Designing a minibinder against a Flavobacteriaceae hexapeptide transferase family protein

This site on a Flavobacteriaceae hexapeptide transferase family protein posed a mixed chemical problem. A binder had to cover a largely hydrophobic helix while also meeting the adjacent loops, where aromatic side chains lay among backbone groups that are costly to bury without hydrogen-bond partners.

Target sequence: MVIGVLFQKKVEILTGITLPYSTQIGEGLYIGHHSGIIVNANAVIGSNCNISQGVTIGVSGRGDQRGVPIIGNRVYIGVNAVIAGRITVGDAAVIAANSLVTRNVDSHTTVMGVPAVQVSDNDSRDYI

Starting binder, 81 residues: DEDAEIDRLLDESERLIAEIEASPEGRRVRIRPNPYYDRQGRRISREEFLRLPGGRDARINELVILSRYLNRLYAELRRRR

Folding the sequences together gives this model.
Amino acid sequence: MVIGVLFQKKVEILTGITLPYSTQIGEGLYIGHHSGIIVNANAVIGSNCNISQGVTIGVSGRGDQRGVPIIGNRVYIGVNAVIAGRITVGDAAVIAANSLVTRNVDSHTTVMGVPAVQVSDNDSRDYI
Amino acid sequence: DEDAEIDRLLDESERLIAEIEASPEGRRVRIRPNPYYDRQGRRISREEFLRLPGGRDARINELVILSRYLNRLYAELRRRR
């Protein structure tokens, strides 16, 4: 129905959050601050994740390597992080602010940087 | 102002959802909105969620939840005819 599309556009413009209704998202997602958040419709986000402002979860790759991220449960995604491509982010991972994540992230780890690399085995417990 | 617009959209989404859920077609839809959680992961009511500290952020989160739910309802109604 056209009413729903217009309503979603109003919300996107007001909040600066693009989170398509078709994106598979588990219960308990929290958006810590709004604005500048763009999530691809085909991404998957698990339960009890926390997403900060400026985060992009997007498509990357070519041919059969093209894809969007699958994000596990209890993942913390820091300010301005970019997560892109056919990759998996494991449960309870921490994506540090300003990180570019283009490779798989192990569960219960912290990654940081451009490109992001594991910097510790600290998990999201203190962030969620 | 921005706060007033947030509240207006929240009210509008609630009215639209209520109209769909009360309709004969809408009563056949099995889609439910996501539950609400506090910052410690405990399940809470919508009213409790809206009263959490950081009030504007909570209202923004609620608006996103309702907007997505409203559009899922419309999409499901379209699929069922």

Every structure here was computed, and every verdict on binding was a prediction drawn from a modeled interface, with nothing measured. Each candidate was made from the best design so far, the incumbent, and compared with it.

The first candidate changed S to A at position 13 in binder helix 1, where serine lay against target F7. The calculation favored it, and it became the incumbent. Alanine kept that contact, and binder R78 gained one with target M1. Removing a hydroxyl beside an aromatic ring probably made a better hydrophobic match.

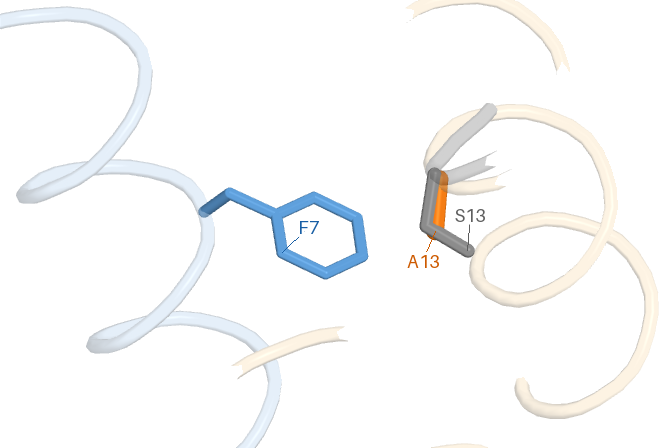
S to A at position 13 beside target F7, with the old side chain gray, the new one orange and the target blue. Only one of the repeated predictions is pictured each time, with dashes for its possible hydrogen bonds; a bond that most other predictions lack is treated as absent in the text.

Next came D to S at position 1, I to A at 20, P to F at 53 and N to M at 71. Only the asparagine, in helix 4, had steady contacts, touching target G4 and Y21 and hydrogen-bonding to the G4 backbone. The set was favored, and all four substitutions were carried forward. Binder F53 met target Y30 through packing and a backbone hydrogen bond, while the methionine spread across target M1, G4, V5, Q8 and Y21. Broader nonpolar coverage may have helped, but no single substitution could be credited.

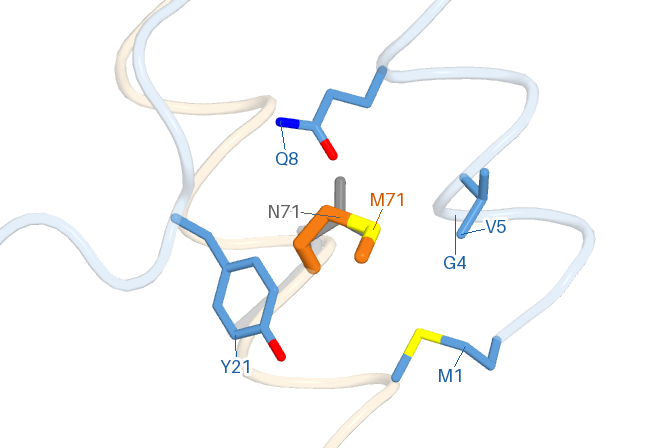
N to M at position 71, with target M1, G4, V5, Q8 and Y21.

The third candidate changed D to N at position 57 and R to Y at 72, both in helix 4. The aspartate had hydrogen-bonded to target H33, and the arginine had rested on target Y21. Favored by the calculation, the pair entered the incumbent. The asparagine bonded to target Y30 and the backbone of I31 and G32, whereas the tyrosine only grazed Y21. An amide can donate hydrogen bonds as well as accept them, which plausibly suited this loop, though its effect was not isolated.

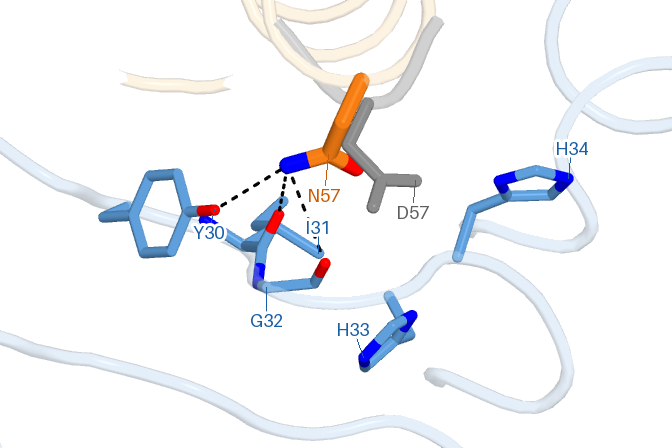
D to N at position 57, with target Y30 through H34.

The fourth combined E to D at position 12, I to Q at 60, R to Y at 68 and Y to F at 74. On the target, the glutamate had touched F7 and formed a salt bridge with K10, the isoleucine had met T15 and H34, and the tyrosine had covered M1, I3 and G4. The arginine had lain along target L19, P20, Y21 and I25, bonding to the P20 and T23 backbone. This candidate was strongly disfavored. The salt bridge, P20 bond and I3 contact disappeared, as did two hydrogen bonds from binder N57. Any of these losses could have contributed.

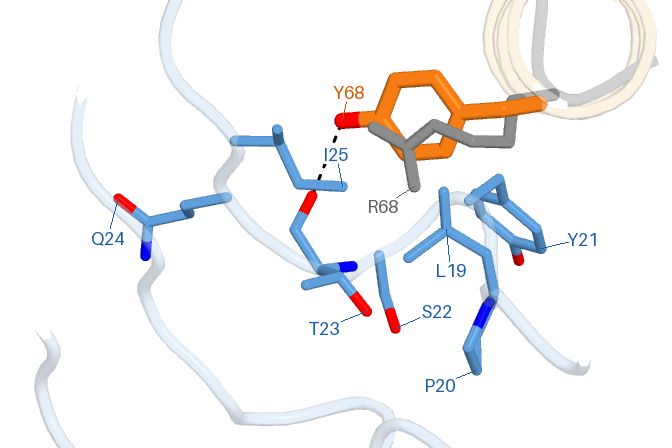
R to Y at position 68, with target L19 through I25.

Another candidate paired R to V at position 68, the arginine on that target loop, with Y to K at 37, where a loop tyrosine had bonded to target E27 and touched G28. The calculation disfavored it heavily. Lysine formed a salt bridge with E27, but valine reached only target L19, and binder N57 again lost two bonds. Valine's short, nonpolar side chain was a likely cause, since it could not replace arginine's hydrogen bonds.

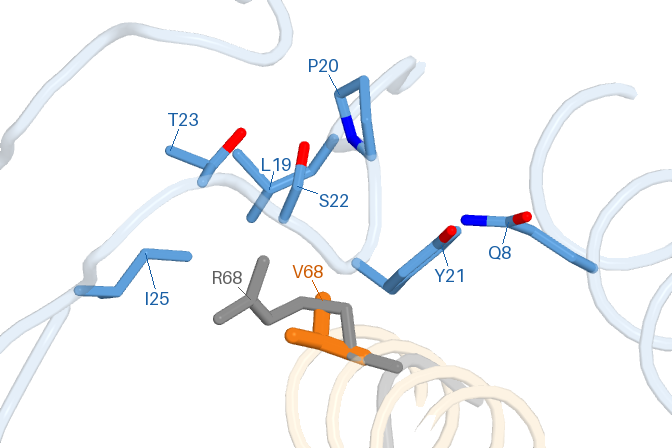
R to V at position 68, with target Q8, L19 through T23, and I25.

I to L at position 31 altered a binder loop residue with no steady target contact. The calculation was indifferent, and the incumbent stayed. Leucine also made no lasting contact, presumably leaving the interface undisturbed.

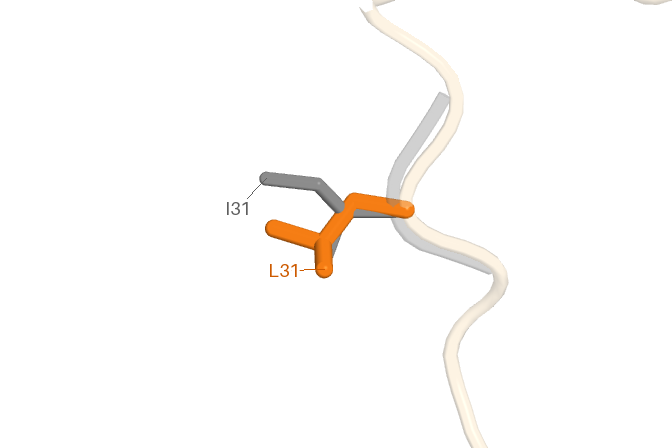
I to L at position 31, with no target residue near enough to draw.

In helix 4, I to F at position 65 accompanied R to E at 78. The isoleucine had no steady partner, while the arginine touched target M1. The pair was neither favored nor disfavored and was set aside. Phenylalanine found no partner and glutamate only brushed M1, suggesting that this edge contact mattered little.

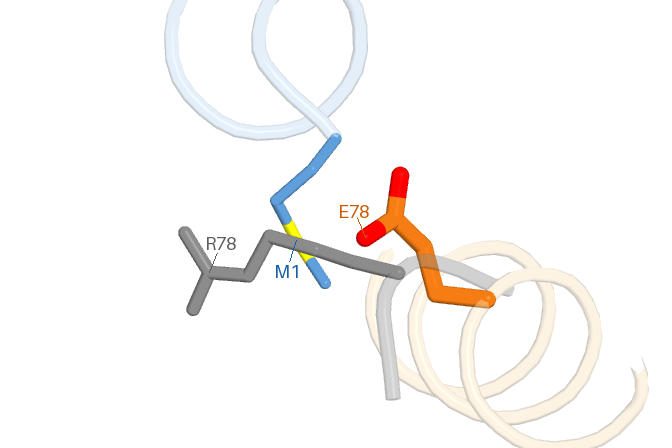
R to E at position 78, beside target M1.

M to N at position 71 restored the starting residue where methionine had covered target M1, G4, V5, Q8 and Y21. The calculation had no clear preference, so methionine remained. Asparagine kept all but M1 and hydrogen-bonded to Q8 and the V5 backbone, apparently trading packing for polar contacts. This hinted that the second candidate's gain came from elsewhere, perhaps binder F53.

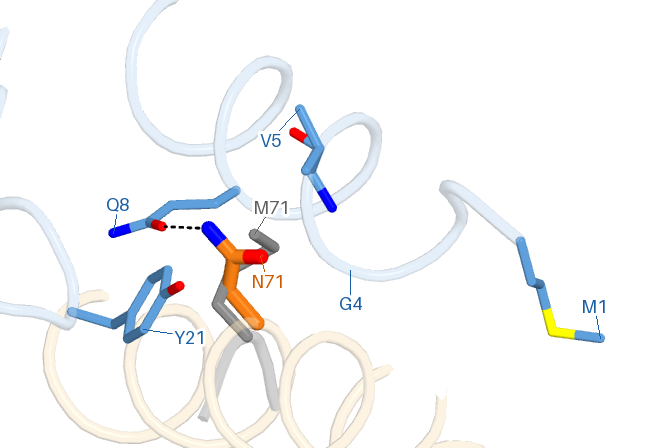
M to N at position 71, among target M1, G4, V5, Q8 and Y21.

The ninth candidate changed F to R at position 53, N to D at 57, R to L at 68 and M to N at 71. On the target, the old residues had respectively engaged Y30, the Y30 to G32 stretch, the loop around P20, and the N-terminal region with Y21. It was disfavored by a wide margin. The new arginine still met Y30 and the asparagine bonded to G4 and Q8, but aspartate switched to target H33, and leucine merely touched L19 and Y21. Losing backbone hydrogen bonds in both loop segments was a plausible cause.

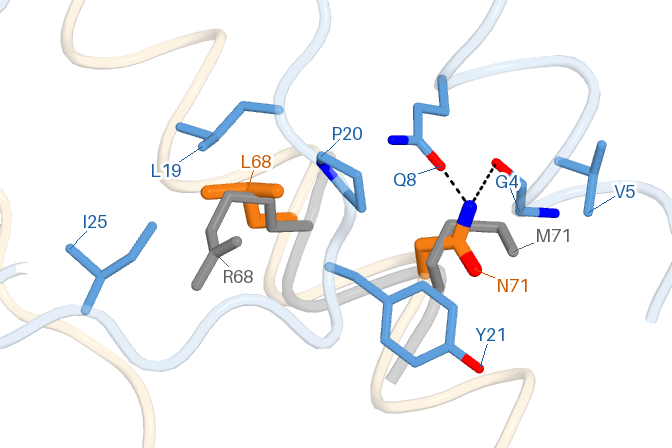
R to L at position 68 and M to N at 71, with target G4, V5, Q8, L19, P20, Y21 and I25.

L to F at position 63 replaced a helix 4 leucine seated against target F7 and V11. The calculation strongly disfavored this single substitution. Phenylalanine contacted V11 and T15 instead, while binder L9 lost target F7 and binder M71 lost target V5. The ring was probably too bulky for the space and disturbed neighboring packing.

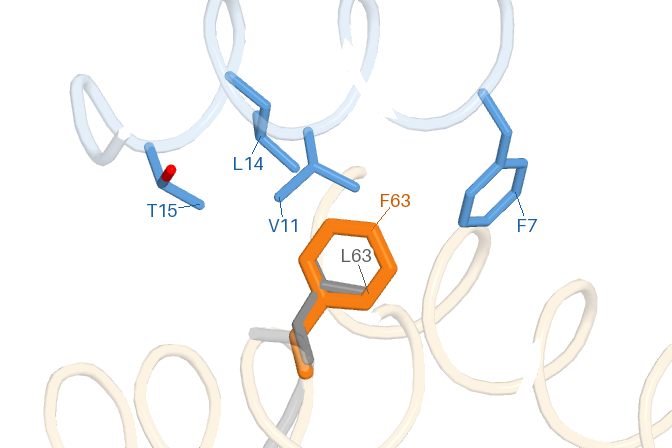
L to F at position 63, with target F7, V11, L14 and T15.

The next set was G to T at position 41, N to F at 57, V to L at 64 and S to Y at 67. On the target, glycine had skimmed N48, asparagine had bonded to Y30, I31 and G32, valine had touched I17 and L19, and serine had met F7 and V11. The candidate was heavily disfavored, and the model could not place it reliably, so its contacts could not be read. Crowding from three enlarged side chains on helix 4 was one possible explanation.

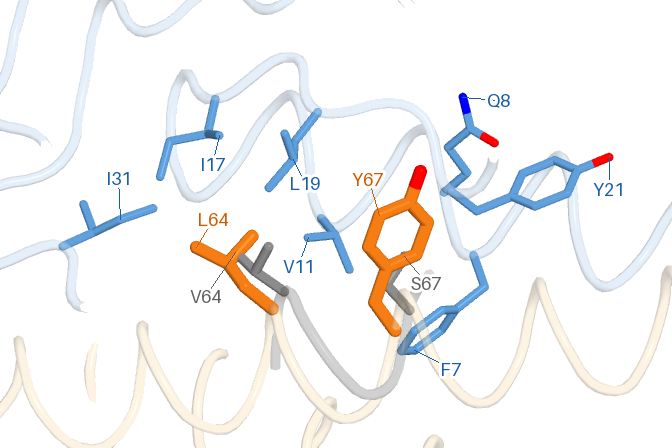
S to Y at position 67 and V to L at 64, with target F7, Q8, V11, I17, L19, Y21 and I31.

S to T at position 67 then changed only that serine, against target F7 and V11. The calculation put it about level with the incumbent, which stood. Threonine kept both contacts, although binder M71 lost target V5, so there seemed to be room for a methyl group.

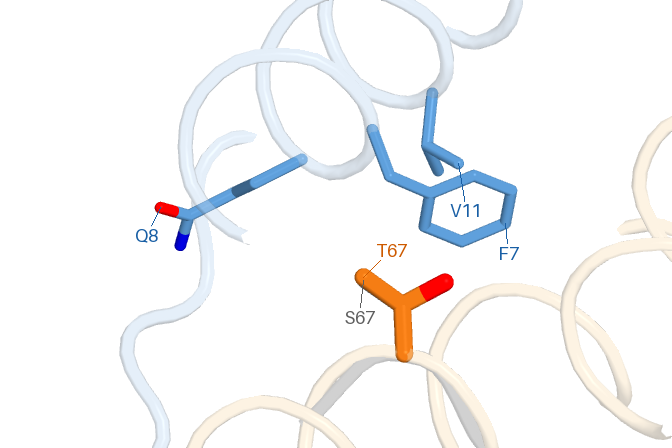
S to T at position 67, with target F7, Q8 and V11.

R to K at position 56 exchanged a helix 4 residue lacking steady target contact. Neither version was favored, and arginine was retained. Lysine preserved the charge and likewise had no partner, which probably explained the tie.

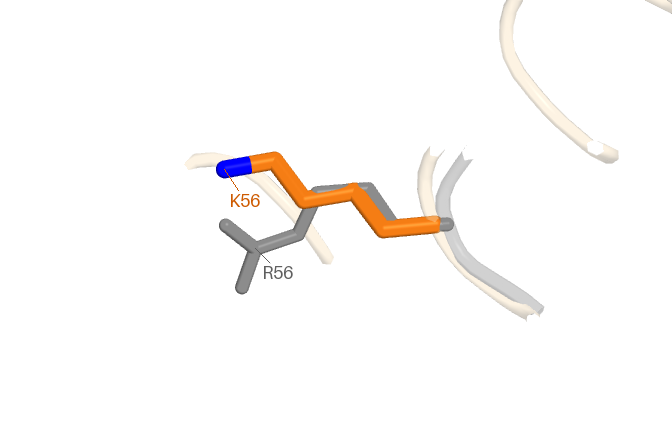
R to K at position 56, with no target residue close enough to show.

A to K at position 75 lengthened a helix 4 side chain resting on target Y21. The prediction hardly moved, so alanine stayed. Lysine also touched Y21, perhaps leaving its charged tip in solvent.

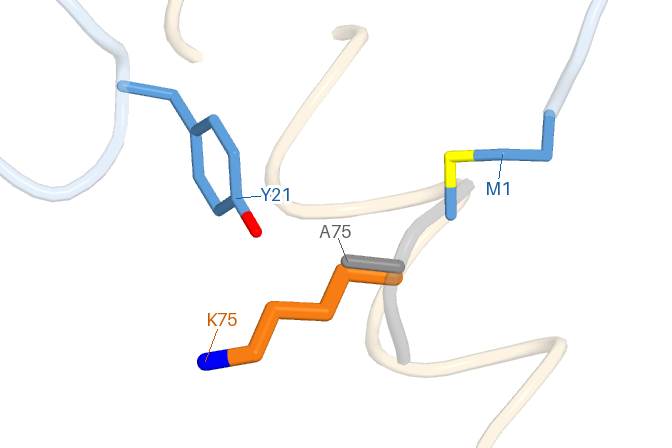
A to K at position 75, with target M1 and Y21.

L to W at position 9 came with R to M at 78. The leucine, in helix 1, had contacted target F7, K10 and L14, and the arginine target M1. The calculation sharply disfavored the pair. Both new residues kept the same partners, so the contacts did not explain the result. Since position 78 had tolerated glutamate, tryptophan's bulk was the likelier, though unproven, cause.

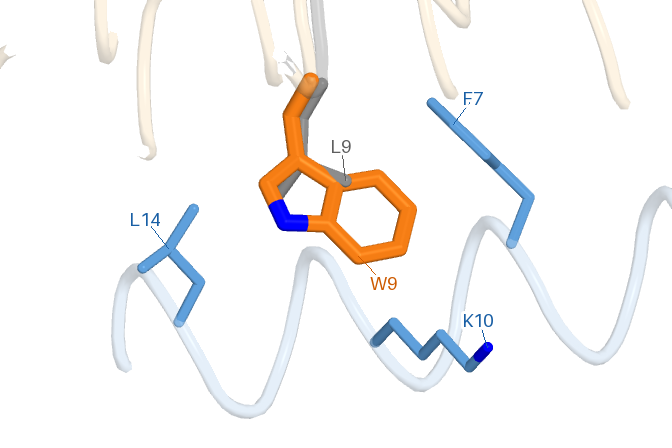
L to W at position 9, with target F7, K10 and L14.

D to E at position 3 and L to I at 52 altered residues in helices 1 and 3 that had no steady target partners. The calculation favored neither design, and the incumbent was kept. The replacements also stayed clear of the target, consistent with their having little effect.

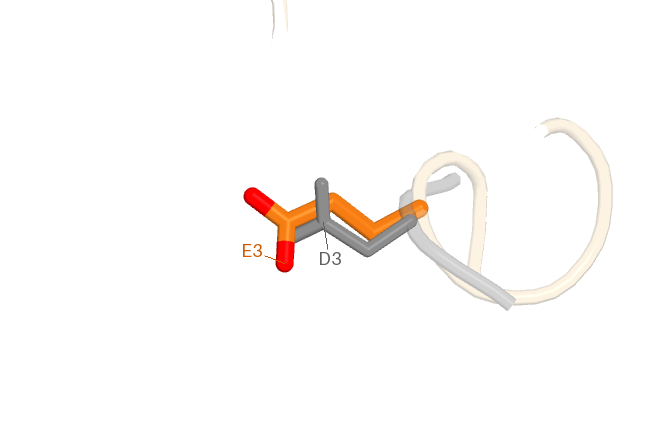
D to E at position 3, with no target residue within drawing range.

A further candidate combined F to R at position 53, N to D at 57, M to N at 71 and Y to P at 72. The first two old residues had engaged target Y30, with asparagine also bonding to I31 and G32. Methionine had covered the target's N-terminal region and Y21, which tyrosine only skimmed. The calculation disfavored the set. Arginine kept Y30 and the new asparagine bonded to target V5 and Q8, but aspartate again turned to H33. Proline touched Y21, while binder Y74 and A75 lost target G4 and Y21 respectively, possibly through distortion of helix 4. The ninth candidate shared three of these substitutions and fell further, pointing again to the value of binder R68.

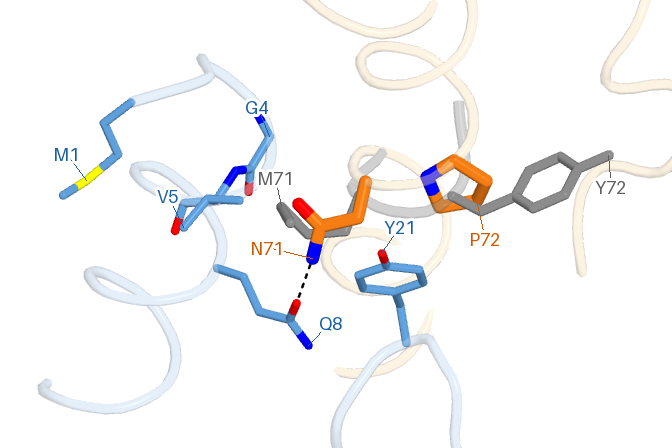
M to N at position 71 and Y to P at 72, with target M1, G4, V5, Q8 and Y21.

The best design was therefore the third candidate, carrying binder S1, A13, A20, F53, N57, M71 and Y72. The calculation strongly favored it over the start and modeled its interface with confidence.

Final sequence: SEDAEIDRLLDEAERLIAEAEASPEGRRVRIRPNPYYDRQGRRISREEFLRLFGGRNARINELVILSRYLMYLYAELRRRR

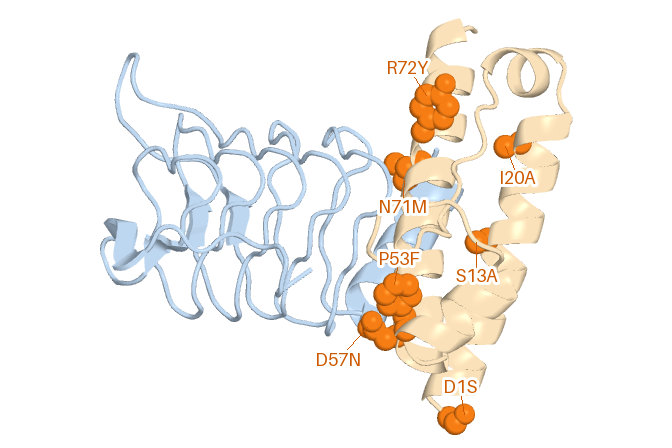
The final complex, with the target pale blue, the binder pale orange and side chains that differ from the start as orange spheres.

Against the target's helix, the predictions favored closely fitting side chains: alanine at binder position 13, leucine at 63 and probably 9, and serine or threonine at 67. Against its loops, they favored side chains able to hydrogen-bond to backbone, arginine at 68 and asparagine at 57, with phenylalanine at 53 on target Y30, although these preferences rested on combined substitutions. Position 71 accepted methionine or asparagine, and positions 75 and 78 tolerated the charged replacements tried. The predictions argued against phenylalanine at 63 and, less directly, against replacing arginine at 68, putting large rings at 9, 57 or 67, or introducing proline into helix 4.